The target is methylated-DNA--[protein]-cysteine S-methyltransferase from Propionibacterium: MITPPDLRHCRLGTSFGQLVAVARSSGGTQGLSALFGVDPGEELGVGQLGEQVTPGSDPLLASVATQLDEYFAGERRGFTVPLSPAGSDFERHVWTMVARVPYGTTASYGEIAEQLGNRGLARGVATAIARSPISVIVPCHRVVRSDGSLSGSARGIERRRALLELESHALDSQGSADATRMAP

The starting design is a 68-residue minibinder: PSVELEMAMYQVAQVLGLPPSEAPTLENLERVREALRRRREKASPADRFLYEQLIKILDAAIAEKRAQ

A model of the two together, with the target as the first chain:
Amino acid sequence: MITPPDLRHCRLGTSFGQLVAVARSSGGTQGLSALFGVDPGEELGVGQLGEQVTPGSDPLLASVATQLDEYFAGERRGFTVPLSPAGSDFERHVWTMVARVPYGTTASYGEIAEQLGNRGLARGVATAIARSPISVIVPCHRVVRSDGSLSGSARGIERRRALLELESHALDSQGSADATRMAP
Amino acid sequence: PSVELEMAMYQVAQVLGLPPSEAPTLENLERVREALRRRREKASPADRFLYEQLIKILDAAIAEKRAQ
């Protein structure tokens, strides 16, 4: 896809590293189409991301930044960010199922495939999850192998482990006041 | 139903403490939109903007359902 005029992006510094957020406007609505980690100094191709803006100059991206800050502070468990990820029909359906995995929990690739109606889809599910354009808010870090291990590159595993640890720690802190959900 | 709508419905239900709906029926869409409109009236400016974008997605889905 060549840069459509309805895209723009920004860089967001977080306690978990730098993220790039991409917003898309289409048909009178706006949504986040991508959110992904980058290394410091990593060059971004402009063709897929639209114009670079500052978060404060774009109301959608400013609001996303605020909700992410709250999430990384352990103060937010759910997002109210409109999402518009690009992908095949299958990929987008997988990401919808992934979005249903609750904060502080995990699901296996096979369990997601079963929700799609066929456990034989697990390999396709894993591929779609690896291709998710929206990290954190679509909680791909919550989807793990059946033995609980994480798949992917070492950097990807490190980032997902950190997100799972953040969510577990936040529940433990609140769980001191509400032991029902966290007590086995 | 579109991915945008399905994701919006789940996000809103989780944030509002509503039970997840099995299908985006006209009744369920209208119920979620009304709950979000009420939350919007007390929201910060940043949250209000996001709620308005989600409401636009719901408006389109409701209009589509009413045309069927």

The site centers on the target's Arg76–Pro85 loop. Binder helix 1 meets this loop and the target helix bearing Trp95 and Arg100. Binder helix 3 meets the same loop, the target helix bearing Ser63 and Gln67, and a target strand at Thr29.

All structures and binding effects here are computed, and none has been checked by experiment. Each round mutates the parent, the best binder so far.

## Round 1

Binder Glu6 touches target Thr96, while Phe49, Leu50 and Leu54 cover a target patch including Leu60, Thr80 and Pro82. What does Glu6Ser/Phe49Ile/Leu50Val/Leu54Ile do?

Prediction: The modelled interface deteriorates sharply. No reliable pose emerges, so contacts cannot show which mutation is responsible.

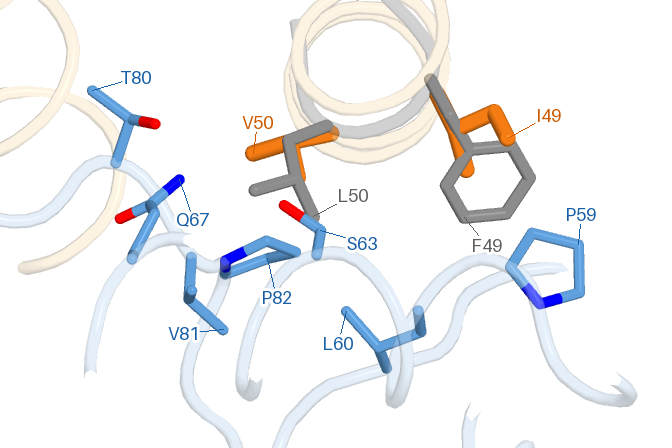
Leu50Val and Phe49Ile near target Leu60, Ser63 and Thr80, with old side chains gray, new ones orange and target residues blue. Only one of the repeated predictions is pictured each time, with dashes for its possible hydrogen bonds; some don't hold up in repeat predictions, and the text doesn't count them.

## Round 2

Binder Leu50 rests against target Ser63, Gln67, Thr80, Val81 and Pro82. How does Leu50Ser fare?

Prediction: The modelled interface improves greatly, and this becomes the parent. Ser50 hydrogen-bonds to target Ser63 and still touches Thr80. The binder also gains hydrogen bonds from its Ala46 backbone to target Gln67 and from Asp47 to target Thr80. A small hydroxyl side chain probably suits these polar neighbors better than leucine does.

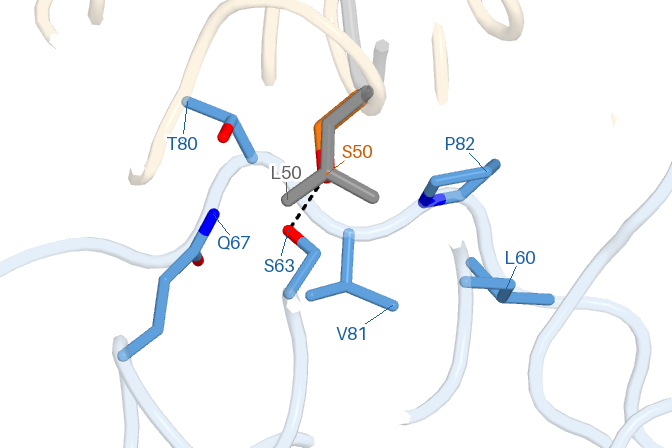
Leu50Ser beside target Ser63, Gln67 and Thr80.

## Round 3

Binder Gln11 hydrogen-bonds to the target backbone at Phe79 and Val81. Asp47 bonds to target Gln67 and Thr80 and forms a salt bridge with Arg76, while Tyr51 touches target Thr80. What follows from Gln11Asn/Asp47Ser/Tyr51Gln?

Prediction: The combination is computed to be unfavorable. The pose shifts, and although Gln51 retains its contact, Asn11 and Ser47 only graze the target. They may be too short to reach their partners.

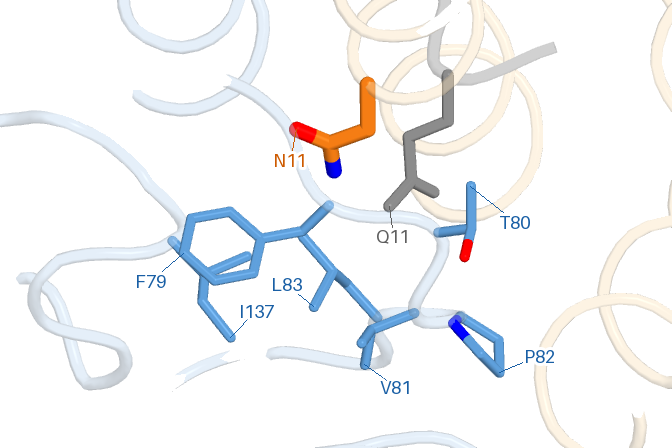
Gln11Asn beside target Phe79, Val81 and Leu83.

## Round 4

Binder Glu4 engages target Arg24 and Ser84, Asp47 pairs with target Arg76, and Gln53 touches target Gln30 and Pro82. What about Glu4Tyr/Asp47Phe/Gln53Glu?

Prediction: This is computed to be strongly unfavorable, with no dependable pose. Replacing two salt-bridging carboxylates with aromatic rings is a plausible cause.

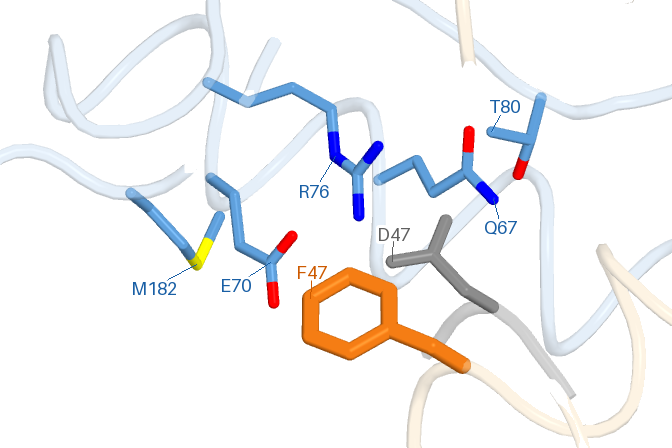
Asp47Phe laid onto the parent's pose, near target Gln67, Arg76 and Thr80.

## Round 5

Binder Tyr10 lies against target Ala99 and Arg100, while Gln14 and Ala60 lack steady contacts. What does Tyr10Ile/Gln14His/Ala60Arg bring?

Prediction: The modelled interface improves, and all three mutations carry forward. Ile10 adds target Thr96 to the old contacts, His14 touches target Gly78, and Arg60 hydrogen-bonds to the target's Gly27 backbone. Binder Gln53 also gains a bond to the target's Gln30 backbone. The wider footprint may explain the gain, but no mutation is isolated.

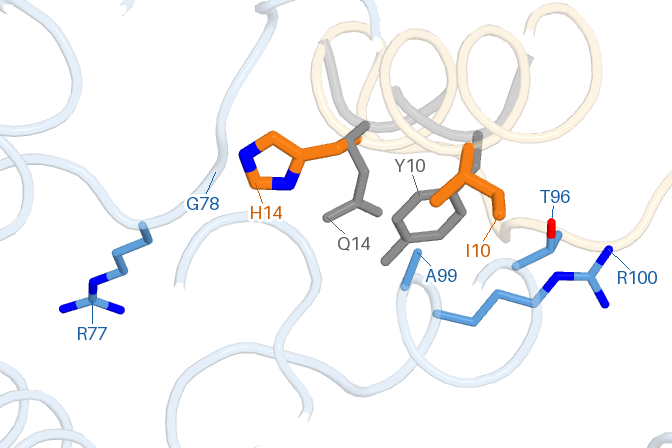
Tyr10Ile and Gln14His near target Gly78, Thr96, Ala99 and Arg100.

## Round 6

Binder Tyr51 leans on target Thr80. Does Tyr51Ile matter?

Prediction: The modelled interface holds level, so the parent stays. Ile51 keeps that contact, suggesting the aromatic ring is dispensable.

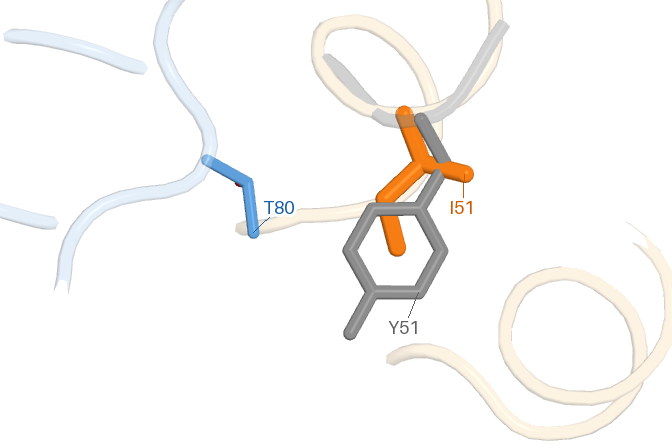
Tyr51Ile beside target Thr80.

## Round 7

Binder Glu4, Ser50 and Arg60 hydrogen-bond to target Ser84, Ser63 and Gly27, respectively, and Phe49 covers target Gln30, Pro59 and Leu60. How does Glu4Ala/Phe49Ala/Ser50Gly/Arg60Gln fare?

Prediction: The modelled interface deteriorates severely. Those hydrogen bonds vanish, and Ala49 retains only target Pro59. Glycine may also destabilize the helix.

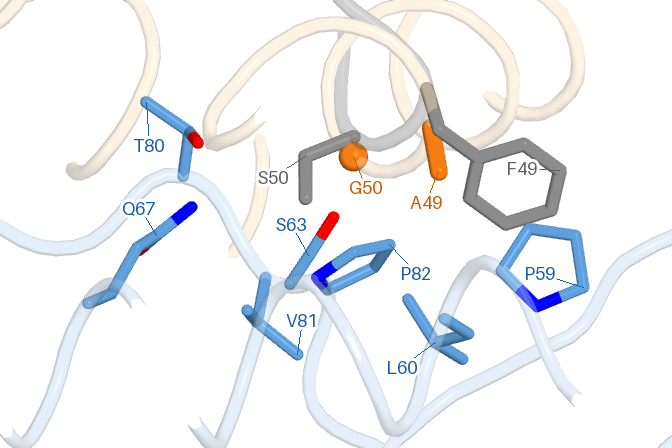
Ser50Gly and Phe49Ala near target Pro59, Leu60 and Ser63.

## Round 8

Binder His14 touches target Gly78. What does the reversion His14Gln do?

Prediction: It is computed to be roughly neutral, and His14 stays. Gln14 hydrogen-bonds to the target's Ala99 backbone, perhaps trading one useful contact for another.

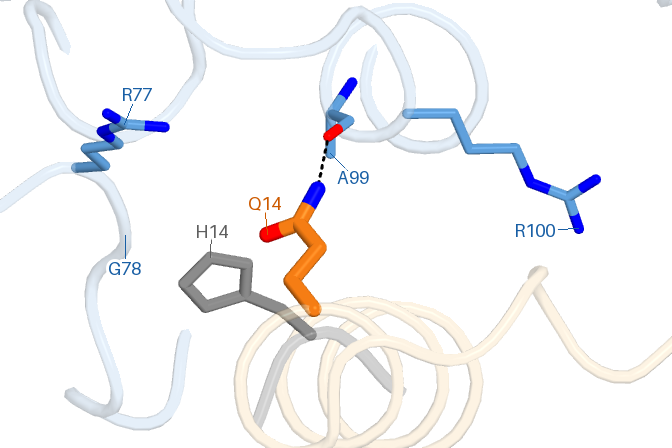
His14Gln near target Gly78, Ala99 and Arg100.

## Round 9

Binder Gln11 bonds to target Phe79 and Val81, Asp47 engages target Gln67, Arg76 and Thr80, and Ile57 brushes target Thr29 and Pro82. What comes of Gln11Asn/Asp47Glu/Ile57Leu?

Prediction: These conservative mutations are computed to be highly unfavorable. Asn11 bonds to the target's Leu83 backbone instead, Glu47 loses target Gln67, and Leu57 rests on target Thr29. Side-chain length probably matters to these polar contacts.

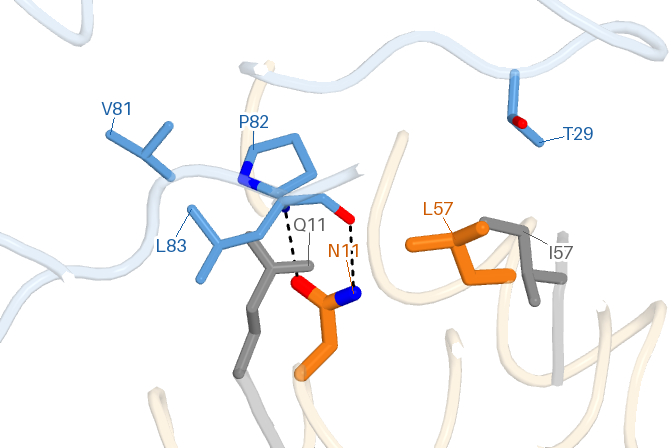
Gln11Asn and Ile57Leu near target Thr29, Val81 and Leu83, with the parent laid onto the new pose.

## Round 10

Binder His14 touches target Gly78, Pro20 touches target Arg100, and Ser50 bonds to target Ser63. What about His14Gln/Pro20Leu/Ser50Phe?

Prediction: The modelled interface deteriorates greatly. Gln14 and Leu20 bond to target Ala99 and Arg100, respectively. Phe50 touches a broad target patch but forfeits the hydrogen bond, and binder Ala46 loses its bond to target Gln67. The ring may crowd this polar spot.

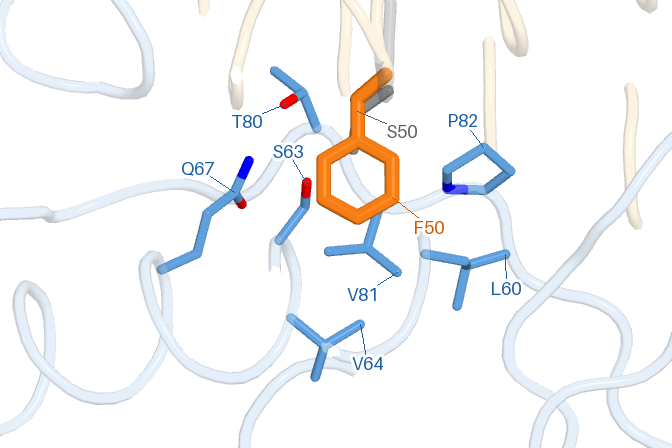
Ser50Phe among target Ser63, Val64, Gln67 and Thr80.

## Round 11

Binder Glu4 bonds to target Ser84, Pro20 meets target Arg100, and Leu54 covers target Thr80 and Pro82. What does Glu4Gln/Pro20Phe/Leu54Tyr do?

Prediction: The set is computed to be very unfavorable. Tyr54 bonds to the target's Thr80 backbone and Phe20 meets target Met97, but Gln4 disengages. Helix 1 also loses packing against target Trp95 and Ala99, possibly displaced by the added bulk.

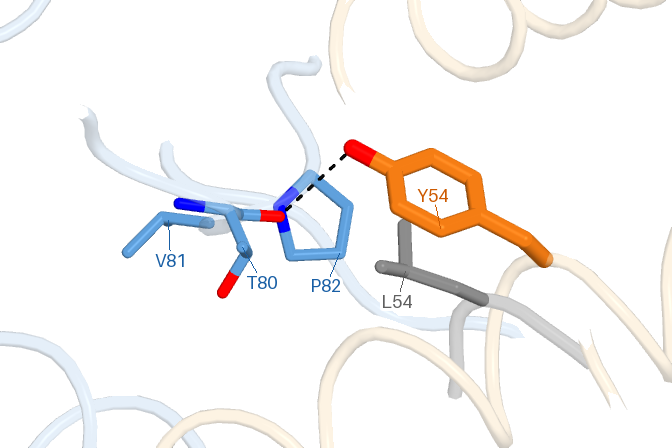
Leu54Tyr beside target Thr80, Val81 and Pro82.

## Round 12

Pro20, in a binder loop, rests on target Arg100. How does Pro20Val compare?

Prediction: The modelled interface scores about the same, and the parent remains. Val20 keeps the contact, so either compact nonpolar residue seems adequate.

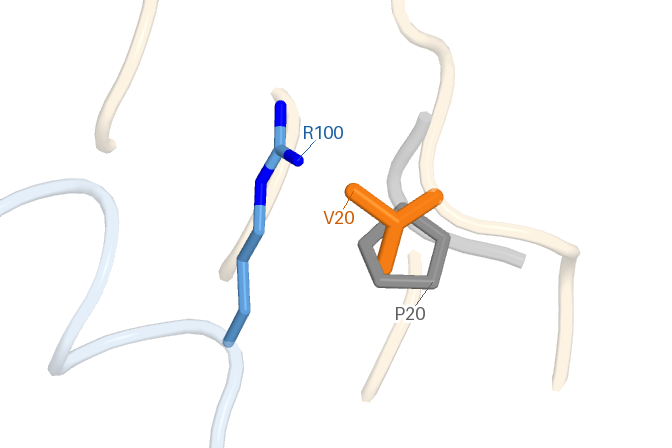
Pro20Val beside target Arg100.

## Round 13

Binder Glu6 bonds to target Thr96, Met7 nestles against target Leu83, Trp95 and Thr96, and Lys56 skims target Gly28 and Thr29. What follows from Glu6Lys/Met7Glu/Lys56Glu?

Prediction: The modelled interface deteriorates sharply. The binder shifts, and none of the new residues holds a steady contact. Placing a charge in methionine's largely hydrophobic niche is a likely contributor.

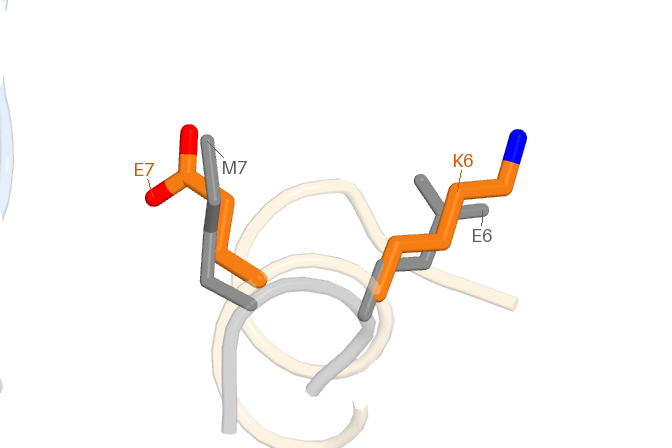
Met7Glu and Glu6Lys, with the parent laid onto the new pose and no target residue close enough to draw.

## Round 14

Binder Val3 touches target Pro85 and Arg92, while Asp47 and Ser50 bond to the target's Ser63, Gln67, Arg76 and Thr80 cluster. What about Val3Leu/Asp47Val/Ser50Phe?

Prediction: This is computed to be strongly unfavorable, and the binder cannot be placed reliably. Removing both polar side chains may dismantle that network.

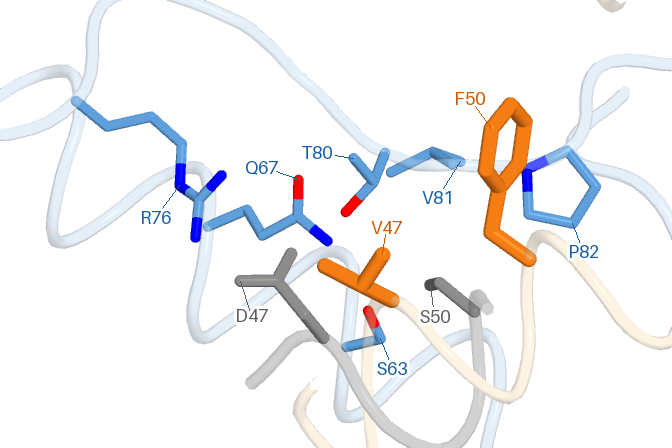
Ser50Phe and Asp47Val near target Ser63, Gln67, Arg76 and Thr80.

## Round 15

Binder Glu4, Asp47, Phe49 and Tyr51 have target partners including Ser84, Arg76, Leu60 and Thr80, respectively. How does Glu4Gln/Asp47Asn/Phe49Gln/Tyr51Ile fare?

Prediction: The computed effect is about neutral, leaving the parent in place. Asn47 touches target Gln67 without the salt bridge, Gln49 retains target Pro59, and Ile51 grazes target Thr80. Gln4 bonds to target Ser84 and the Gln30 backbone, perhaps offsetting the losses.

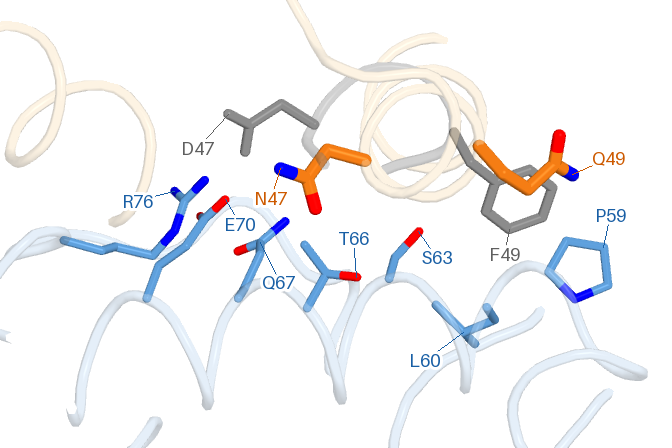
Asp47Asn and Phe49Gln near target Pro59, Gln67 and Arg76.

## Round 16

Binder Pro20 touches target Arg100 and Tyr51 touches target Thr80, while loop residue Ser21 and helix 2 residue Arg39 lack steady target contacts. What does Pro20Val/Ser21Asp/Arg39Asn/Tyr51Ile bring?

Prediction: The combination is computed to be favorable and becomes the parent. Val20 and Ile51 preserve their contacts, Asn39 makes none, and binder His14 switches to target Ala99 and Arg100. Asp21 only brushes that arginine, though charge attraction may help. Pro20Val and Tyr51Ile are each neutral alone, and the contacts do not clearly explain the gain.

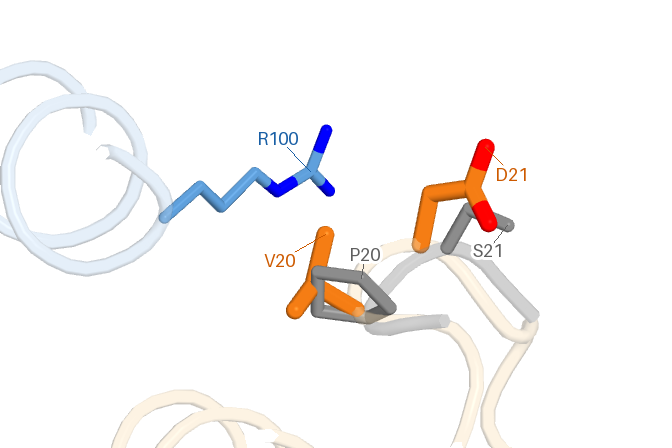
Pro20Val and Ser21Asp beside target Arg100.

## Round 17

Binder Glu4 bonds to target Ser84, Val20 touches target Arg100, and Gln53 bonds to the target's Gln30 backbone. What comes of Glu4His/Val20Gln/Gln53Leu?

Prediction: The modelled interface deteriorates severely, leaving no trustworthy pose. Leucine cannot reproduce glutamine's side-chain hydrogen bond, which may contribute.

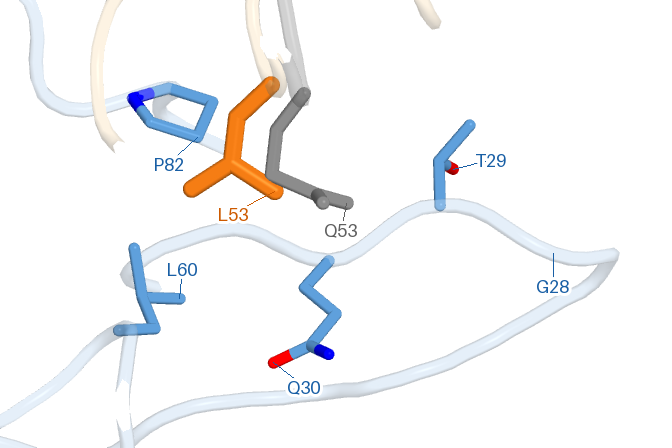
Gln53Leu laid onto the parent's pose, near target Thr29, Gln30 and Pro82.

## What the predictions favor

The best design comes from round 16, with a modelled interface greatly improved over the start: PSVELEMAMIQVAHVLGLPVDEAPTLENLERVREALRRNREKASPADRFSIEQLIKILDRAIAEKRAQ

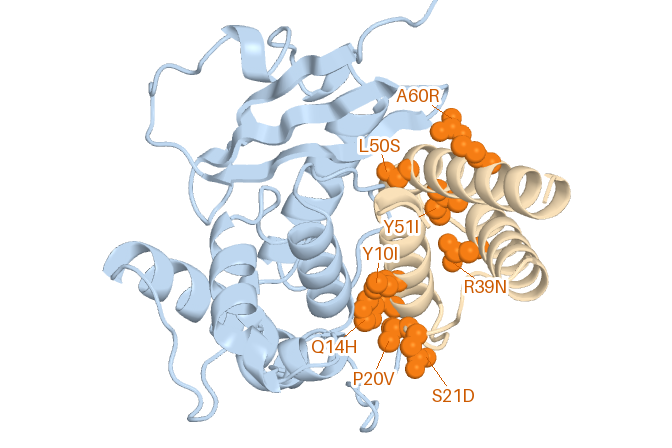
The final complex, with the target pale blue, the binder pale orange and side chains that differ from the start as orange spheres.

This design carries Tyr10Ile/Gln14His/Pro20Val/Ser21Asp/Arg39Asn/Leu50Ser/Tyr51Ile/Ala60Arg. The clearest predicted preference is for serine at binder position 50, small and able to hydrogen-bond to target Ser63. Most other preferences are inferred from grouped mutations.

On binder helix 1, the predictions favor nonpolar Met7 and Ile10 against the target surface around Trp95 and Thr96, and Gln11, long enough to reach the target's Phe79 and Val81 backbone. On helix 3, they favor a short polar residue at 47 beside target Gln67, Leu54 against target Pro82, and hydrogen-bonding Gln53 and Arg60 facing the target backbone at Gln30 and Gly27. Binder positions 14, 20 and 51 tolerate some substitution.

The predictions argue against a negative charge at binder position 7, a shorter side chain at 11, and hydrophobic residues at 47 or 50, even when they touch more of the target.